User: The target is an ANTAR domain-containing protein from Albimonas: MSAAEVQETSETPEDIIAKSASRLRDLRKRAENLYQERVYKLMQEHGCDLVQAHAHASRDPTASQALEMSLEIAEDVIARSGARAALSGSAPDG

The starting minibinder is: SLPELYVELIKKTKDPKKKVRYLEKLAESIEKLDSPEIAEVYATILFTYVAQLSKEDPEQGFKLYKRVRKIQKKIDKKYDEEEKN

Modelled complex:
């Protein structure tokens, strides 16, 4: 009925995820930019196609580091939200 | 939920063929999520694993990378629709 009751549940999995999603989106876009820059440079330097350029970019330490930082944040969000409970069958209910 | 299941399977499998299958299923499950915030979290994980796959299997890595980009663009459209017009 009222939006106030929905707001009372401040620790829902969706609330925890929503707080972090904007930050993850920003980090994702930075990682995308690094990858796209590497992909285009590698295509021109090696005369290779997107498939091979993408493989080379995945080995680039700078682009890989940004993605791994994003992965750690995303996995922490899932752990804090309790979303892993579906895997165990025994939820740490809040 | 199904995305969490496939994330755990991807982390534990050492068989490249199973890993590709789990990545495909993770992508499918993300595409069906209603919340762009939840989809963002799982798409981040998917992107990182797809990038890692590209080191060993460039063809499958790129195929899945294109799918990740479609997911990310759909997420961005949902954010833009809610915030701008």
């Amino acid at each position: 009925m009222s939006a106030a009751e929905v707001q009372e549940t401040s620790e829902t999995p969706e609330d925890i995820i929503a707080k972090s999603a904007s930050r993850l989106r920003d980090l994702r876009k930075r990682a995308e930019n690094l990858y796209q820059e590497r992909v285009y440079k590698l295509m021109q330097e090696h005369g290779c196609d997107l498939v091979q350029a993408h493989a080379h970019a995945s080995r680039d330490p700078t682009a890989s580091q940004a993605l791994e930082m994003s992965l750690e944040i995303a996995e922490d969000v899932i752990a804090r939200s309790g979303a892993r409970a579906a895997l165990s069958g025994s939820a740490p209910d809040g | 939920s199904l995305p969490e299941l496939y994330v755990e399977l991807i982390k534990k499998t050492k068989d490249p063929k199973k890993k590709v299958r789990y990545l495909e299923k993770l992508a499918e499950s993300i595409e069906k999520l209603d919340s762009p915030e939840i989809a963002e979290v799982y798409a981040t994980i998917l992107f990182t694993y797809v990038a890692q796959l590209s080191k060993e299997d460039p063809e499958q890595g790129f195929k899945l990378y294109k799918r990740v980009r479609k997911i990310q663009k759909k997420i961005d459209k949902k954010y833009d629709e809610e915030e701008k017009n």

Where do they meet?

Expert: Binder helix 3 lies along target I17, L67, L71, A74 and I78. Helix 4 reaches target V51, H54 and basic R25, R28 and K29, while helix 1 meets target E75 and R84. All structures and outcomes here are computed, not measured. Each design mutates the template, the best binder so far.

User: Binder T44 touches target S70 and A74, F62 touches target L50, V51 and H54, and R69 pairs with target E32. Do T44V, F62D and R69M make association less stable?

Expert: Yes, predicted stability falls. V44 adds target R28, but D62 keeps only V51 and M69 loses the salt bridge. Putting a charge against a hydrophobic patch is probably costly.

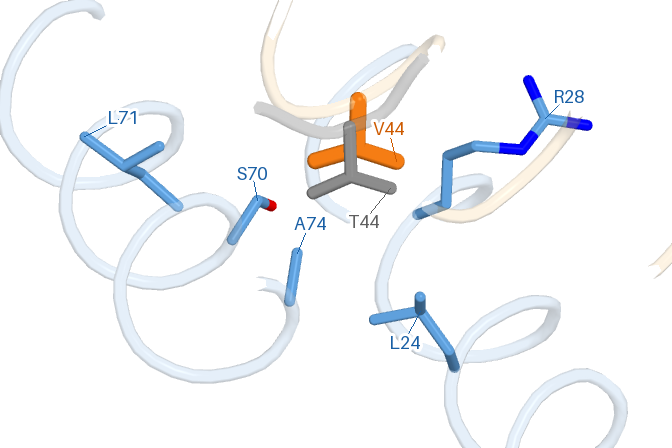
T44V beside target S70 and A74, with the old side chain gray, the new one orange and target residues blue. Throughout, dashed lines are the polar contacts of just the one model drawn; the text follows the consensus of the predictions, so the two can differ.

User: K11 pairs with target E75, Y65 rests on target H54, and Q72 on target R28. What affinity change is expected from K11Q, Y65T and Q72Y?

Expert: A predicted decrease. Y72 keeps R28, but Q11 and T65 only graze their partners, suggesting that the lost salt bridge or ring matters.

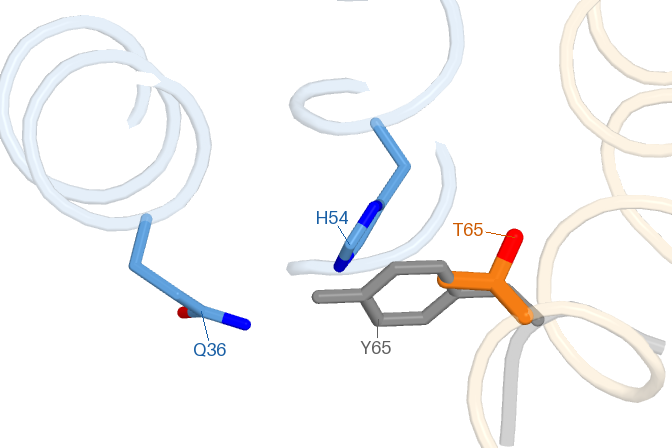
Y65T near target Q36 and H54.

User: Q52 hardly reaches target E68. How does Q52R alter recognition?

Expert: Predicted recognition improves, and this becomes the template. The longer, positive arginine forms a salt bridge with E68, the likely source of the gain.

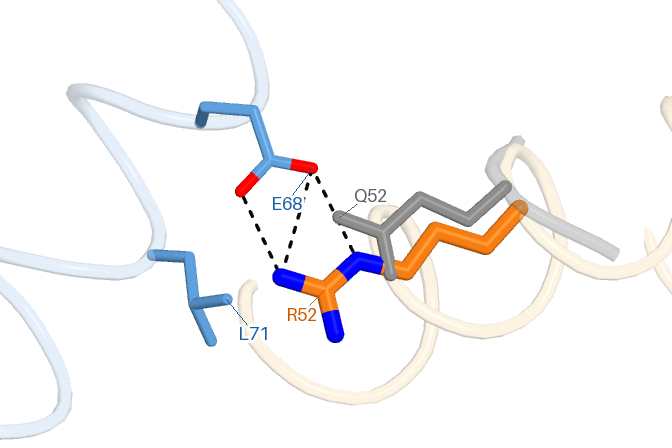
Q52R near target E68 and L71.

User: T44 touches target S70 and A74, S54 grazes target A55 and S58, and Y65 contacts target Y35 and H54. Where does T44N, S54T, Y65A rank?

Expert: Far below the template in predicted binding. N44 shifts to target L24 and T54 contacts target H54 and S58, while A65 has no steady partner. Removing the ring may leave a gap.

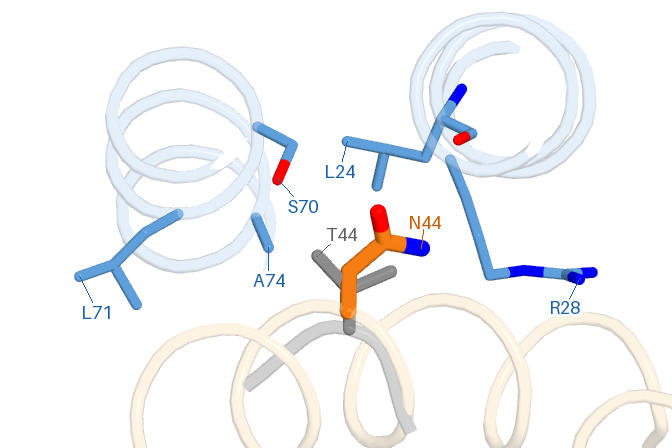
T44N near target L24, S70 and A74.

User: T48 contacts target L67, E68 and L71, hydrogen-bonding to L67's backbone. S54 skims target A55 and S58, and E59 target V51. Do T48W, S54W and E59W destabilise association?

Expert: Yes, predicted stability drops sharply. W48 loses the hydrogen bond, W54 meets target H54 and W59 still skims V51. Binder R52's salt bridge also goes, perhaps because tryptophan crowds it.

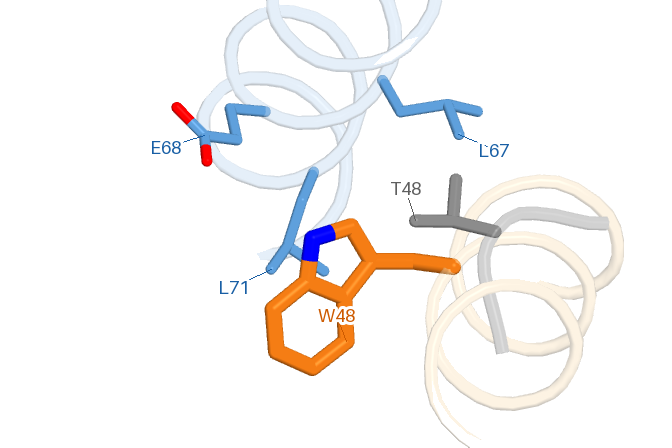
T48W beside target L67, E68 and L71.

User: Y42 touches target I78, E59 grazes target V51, and Y79 lies on target R25. What should Y42F, E59A and Y79R do to affinity?

Expert: Little change is predicted. All keep their partners. R79 brings like charge near R25, possibly offset by binder D80's new salt bridge there.

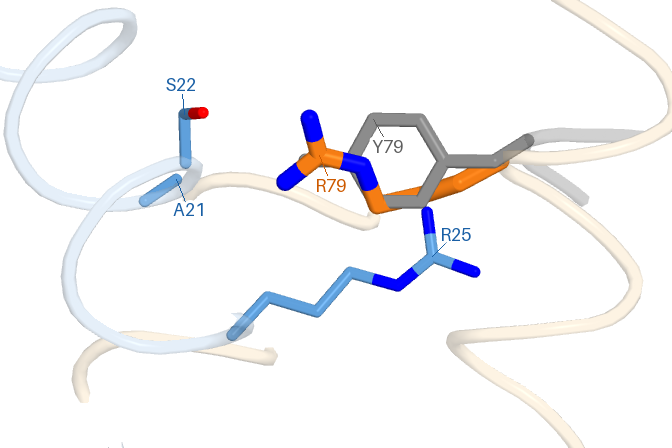
Y79R near target R25.

User: E4 pairs with target R84 and touches L87, A51 skims target S58 and L67, and S54 target A55 and S58. How do E4L, A51H and S54F affect recognition?

Expert: Modelled recognition improves, and all three are carried forward. L4 contacts target I78, A83, R84 and L87. H51 nestles among target Y35, S58, A63, S64 and L67, hydrogen-bonding to S64, and F54 meets target H54. Filling loosely occupied space probably helps, though no mutation is isolated.

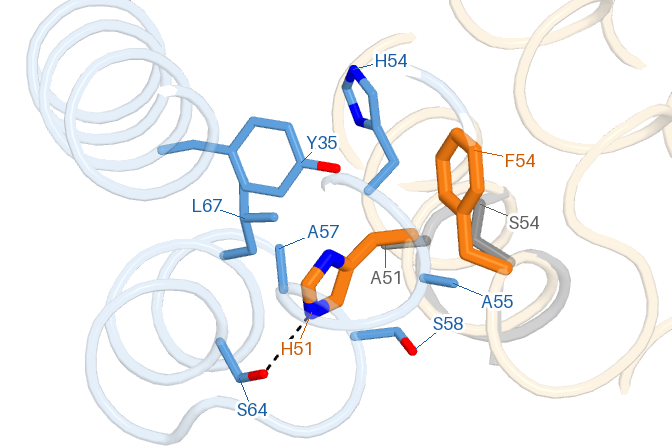
A51H and S54F among target Y35, H54, S58, S64 and L67.

User: R52 pairs with target E68, Q72 touches target R28, and D76 pairs with target R25, R28 and K29. How does R52Q, Q72R, D76N rank?

Expert: Below the template in predicted binding. Q52 loses its partner and N76 keeps only a hydrogen bond to R28. R72 pairs with target E32 but sits near positive R28, apparently not making up for the lost bridges.

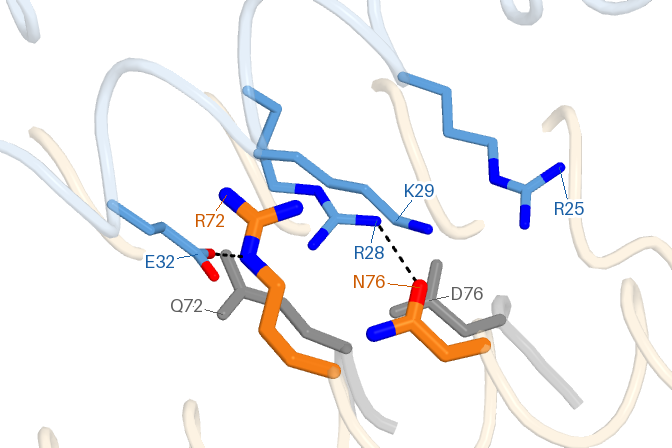
Q72R and D76N near target R25, R28, K29 and E32.

User: S1 grazes target L87, E40 touches target L24 and R25 and pairs with R28, and F54 contacts target H54. Do S1I, E40Q and F54Y make association less stable?

Expert: Yes, by prediction. I1 settles on L87 and Y54 hydrogen-bonds to H54. Q40 hydrogen-bonds to R28 and target A21's backbone, which may not replace its salt bridge.

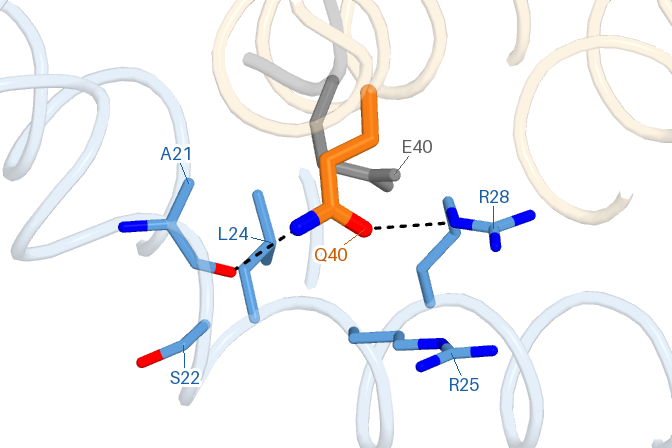
E40Q near target A21, R25 and R28.

User: I45 touches target L71 and A74, F54 target H54, and D80 just reaches target R25. What is the expected affinity change for I45Y, F54M and D80E?

Expert: None to speak of is predicted. Y45 adds target I78 and a hydrogen bond to E75, M54 adds target S58, and E80 has no steady partner. Packing lost at binder F47, T48 and H51 may cancel the gains.

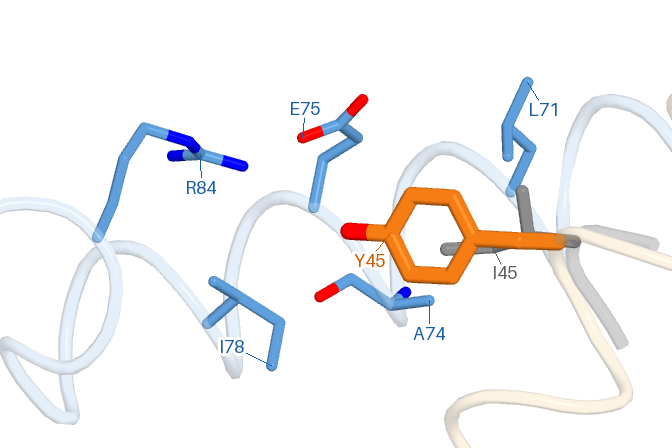
I45Y beside target L71, A74, E75 and I78.

User: E37 touches target A18 and A21, E40 pairs with target R28, and F62 covers target L50, V51 and H54. How do E37N, E40K and F62Y alter recognition?

Expert: Predicted recognition worsens. N37 and Y62 keep their partners, but K40 loses the bridge and likely repels target R25. Binder H51 also loses its hydrogen bond.

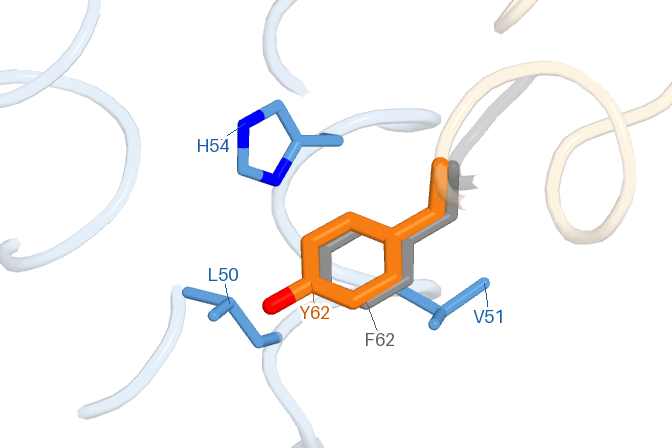
F62Y beside target L50, V51 and H54.

User: V41 contacts target I17, L24, A74 and I78, F47 target Y35 and L67, and F54 target H54. Where does V41I, F47V, F54Y rank?

Expert: About level with the template in predicted binding. I41 touches target I17, A21 and A74, while V47 withdraws. Y54 hydrogen-bonds to H54 and adds target A55 and S58, perhaps compensating.

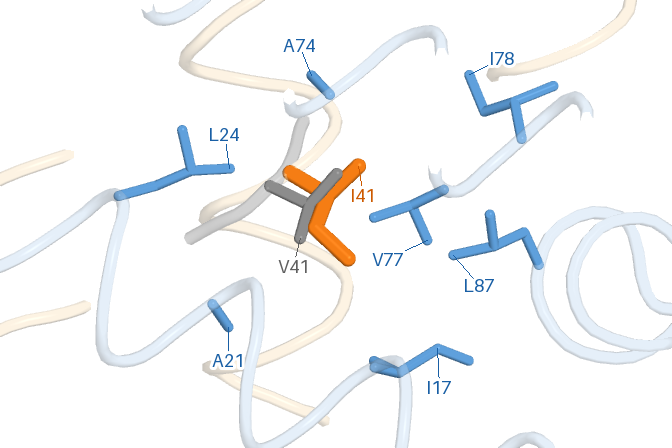
V41I among target I17, A21, L24 and A74.

User: E40 pairs with target R28, I45 touches target L71 and A74, and R69 now only grazes target E32 and Q36. Do E40D, I45L and R69E destabilise association?

Expert: No, predicted stability is about the same. D40 keeps the bridge, L45 adds target E75, and E69 stays peripheral. Either acid seems adequate at 40.

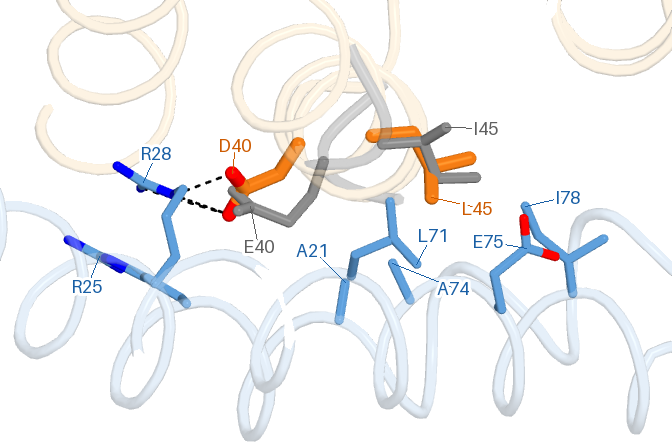
E40D and I45L near target R28, L71 and A74.

User: T44 rests on target S70 and A74. What affinity change is expected from T44V alone?

Expert: Essentially none is predicted. Similarly shaped valine keeps both contacts and adds target R28. The hydroxyl seems dispensable, so the first design's decline more likely came from F62D or R69M.

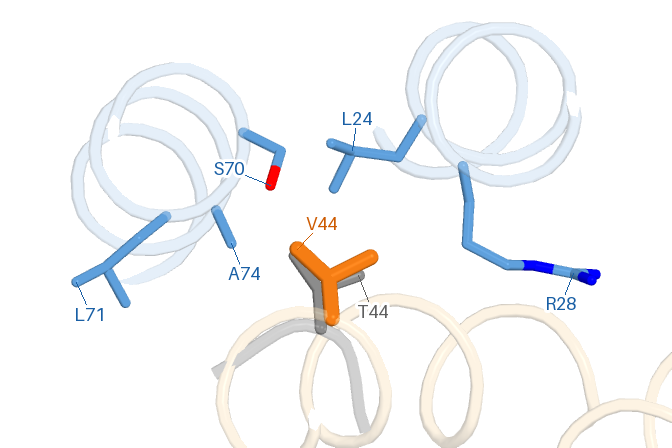
T44V near target R28, S70 and A74.

User: E40 pairs with target R28, H51 fills the hollow between target Y35 and S64, and F54 touches target H54. How do E40Q, H51E and F54L change recognition?

Expert: It is predicted to worsen. L54 adds target S58, but Q40 loses the bridge, and E51 keeps its S64 hydrogen bond while losing target Y35 and A63. Both losses plausibly contribute.

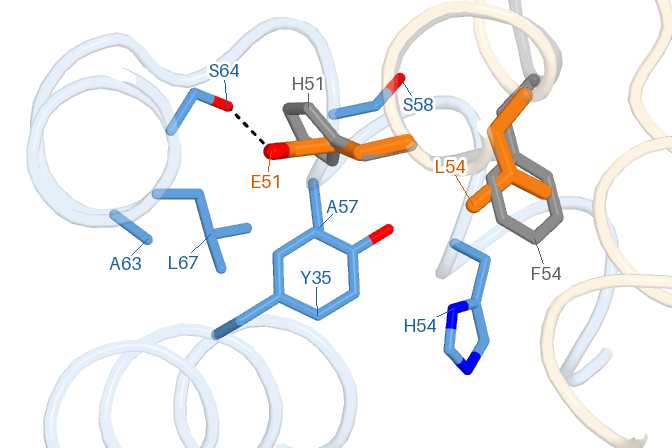
H51E and F54L near target Y35, H54, S58 and S64.

User: E37 touches target A18 and A21, I45 target L71 and A74, and K55 hydrogen-bonds to target S58. How does E37Q, I45M, K55R rank?

Expert: Above the template in predicted binding, so all three are kept. Q37 and R55 retain their partners, while flexible M45 extends to target E75 and I78. Tyrosine reached those too without a net gain, so contacts alone don't explain this.

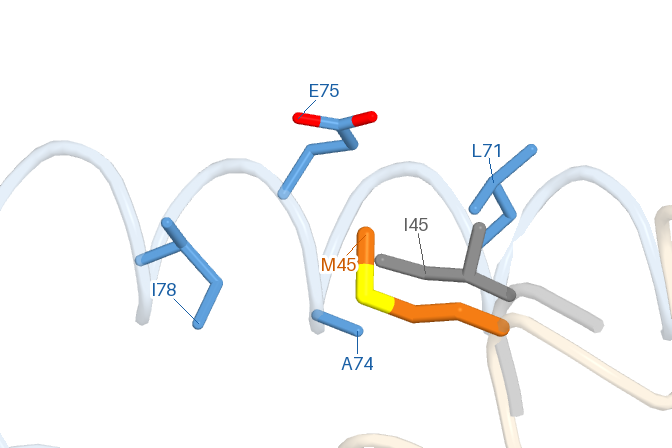
I45M beside target L71, A74, E75 and I78.

User: V41 touches target I17, A21 and L24, H51 hydrogen-bonds to target S64, and F54 meets target H54. Do V41Y, H51T and F54H make association less stable?

Expert: Yes, modelled stability declines. Y41 gains packing and hydrogen bonds to the backbone of I17 and A21, and the new histidine keeps target H54. However, T51 loses S64 and binder L4 sheds most contacts, possibly displaced by the tyrosine.

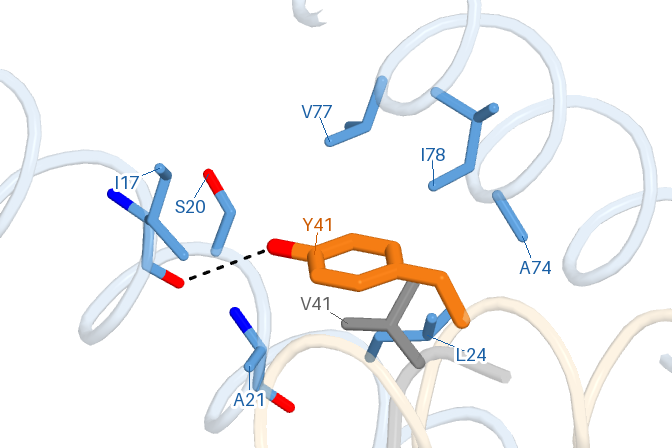
V41Y among target I17, A21, L24 and I78.

User: E8 pairs with target R84, F62 covers target L50, V51 and H54, and Y65 contacts target Y35 and H54 and hydrogen-bonds to Q36. What affinity change is expected for E8I, F62M and Y65T?

Expert: A predicted decrease. M62 keeps its partners, I8 touches R84 without a salt bridge, and T65 loses steady contact. Every design shrinking Y65 fares worse, suggesting its ring matters, though other mutations always accompany the change.

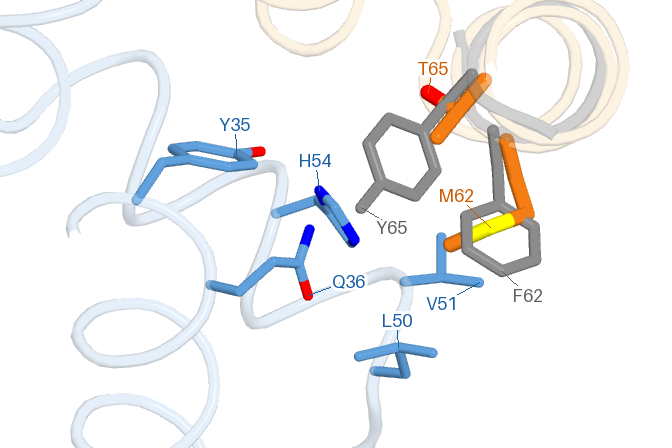
F62M and Y65T near target Y35, Q36, V51 and H54.

User: H51 hydrogen-bonds to target S64, D76 pairs with target R25, R28 and K29, and Y79 lies on R25. How do H51F, D76S and Y79N alter recognition?

Expert: Predicted recognition worsens. F51 still touches target Y35 and L67 but cannot hydrogen-bond, while S76 and N79 barely reach the basic patch. These lost polar and packing contacts probably add up.

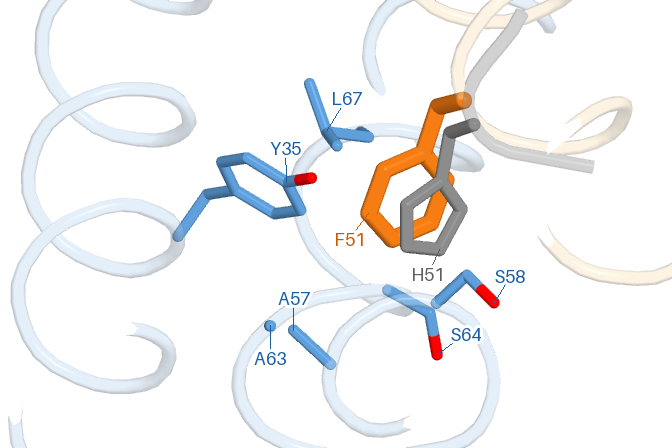
H51F among target Y35, S58, S64 and L67.

User: Which design is best overall?

Expert: The one carrying E4L, E37Q, I45M, A51H, Q52R, S54F and K55R, predicted to bind far better than the start: SLPLLYVELIKKTKDPKKKVRYLEKLAESIEKLDSPQIAEVYATMLFTYVHRLFREDPEQGFKLYKRVRKIQKKIDKKYDEEEKN

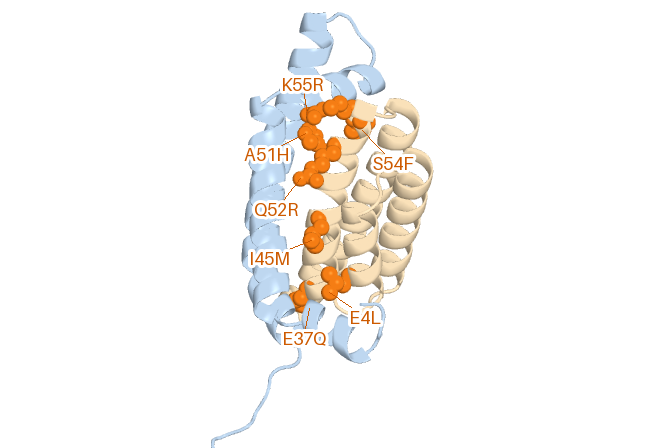
The final complex, with the target pale blue, the binder pale orange and changed side chains as orange spheres.

User: What does this target want from a binder?

Expert: The predictions favor complementary charges: acids at binder 40 and 76 for target R25, R28 and K29, and arginine at 52 for target E68, the only gain traced to a single mutation.

They also favor hydrophobic side chains at binder 4, 41 and 45, compact residues at 44 and 48, histidine at 51 to pack and hydrogen-bond to target S64, and F54, F62 and Y65 around target H54. Positions 54 and 45 tolerate some alternatives.

They argue against removing those charges, shrinking Y65, or placing aspartate at 62 or tryptophan at 48, although that evidence comes from combined mutations.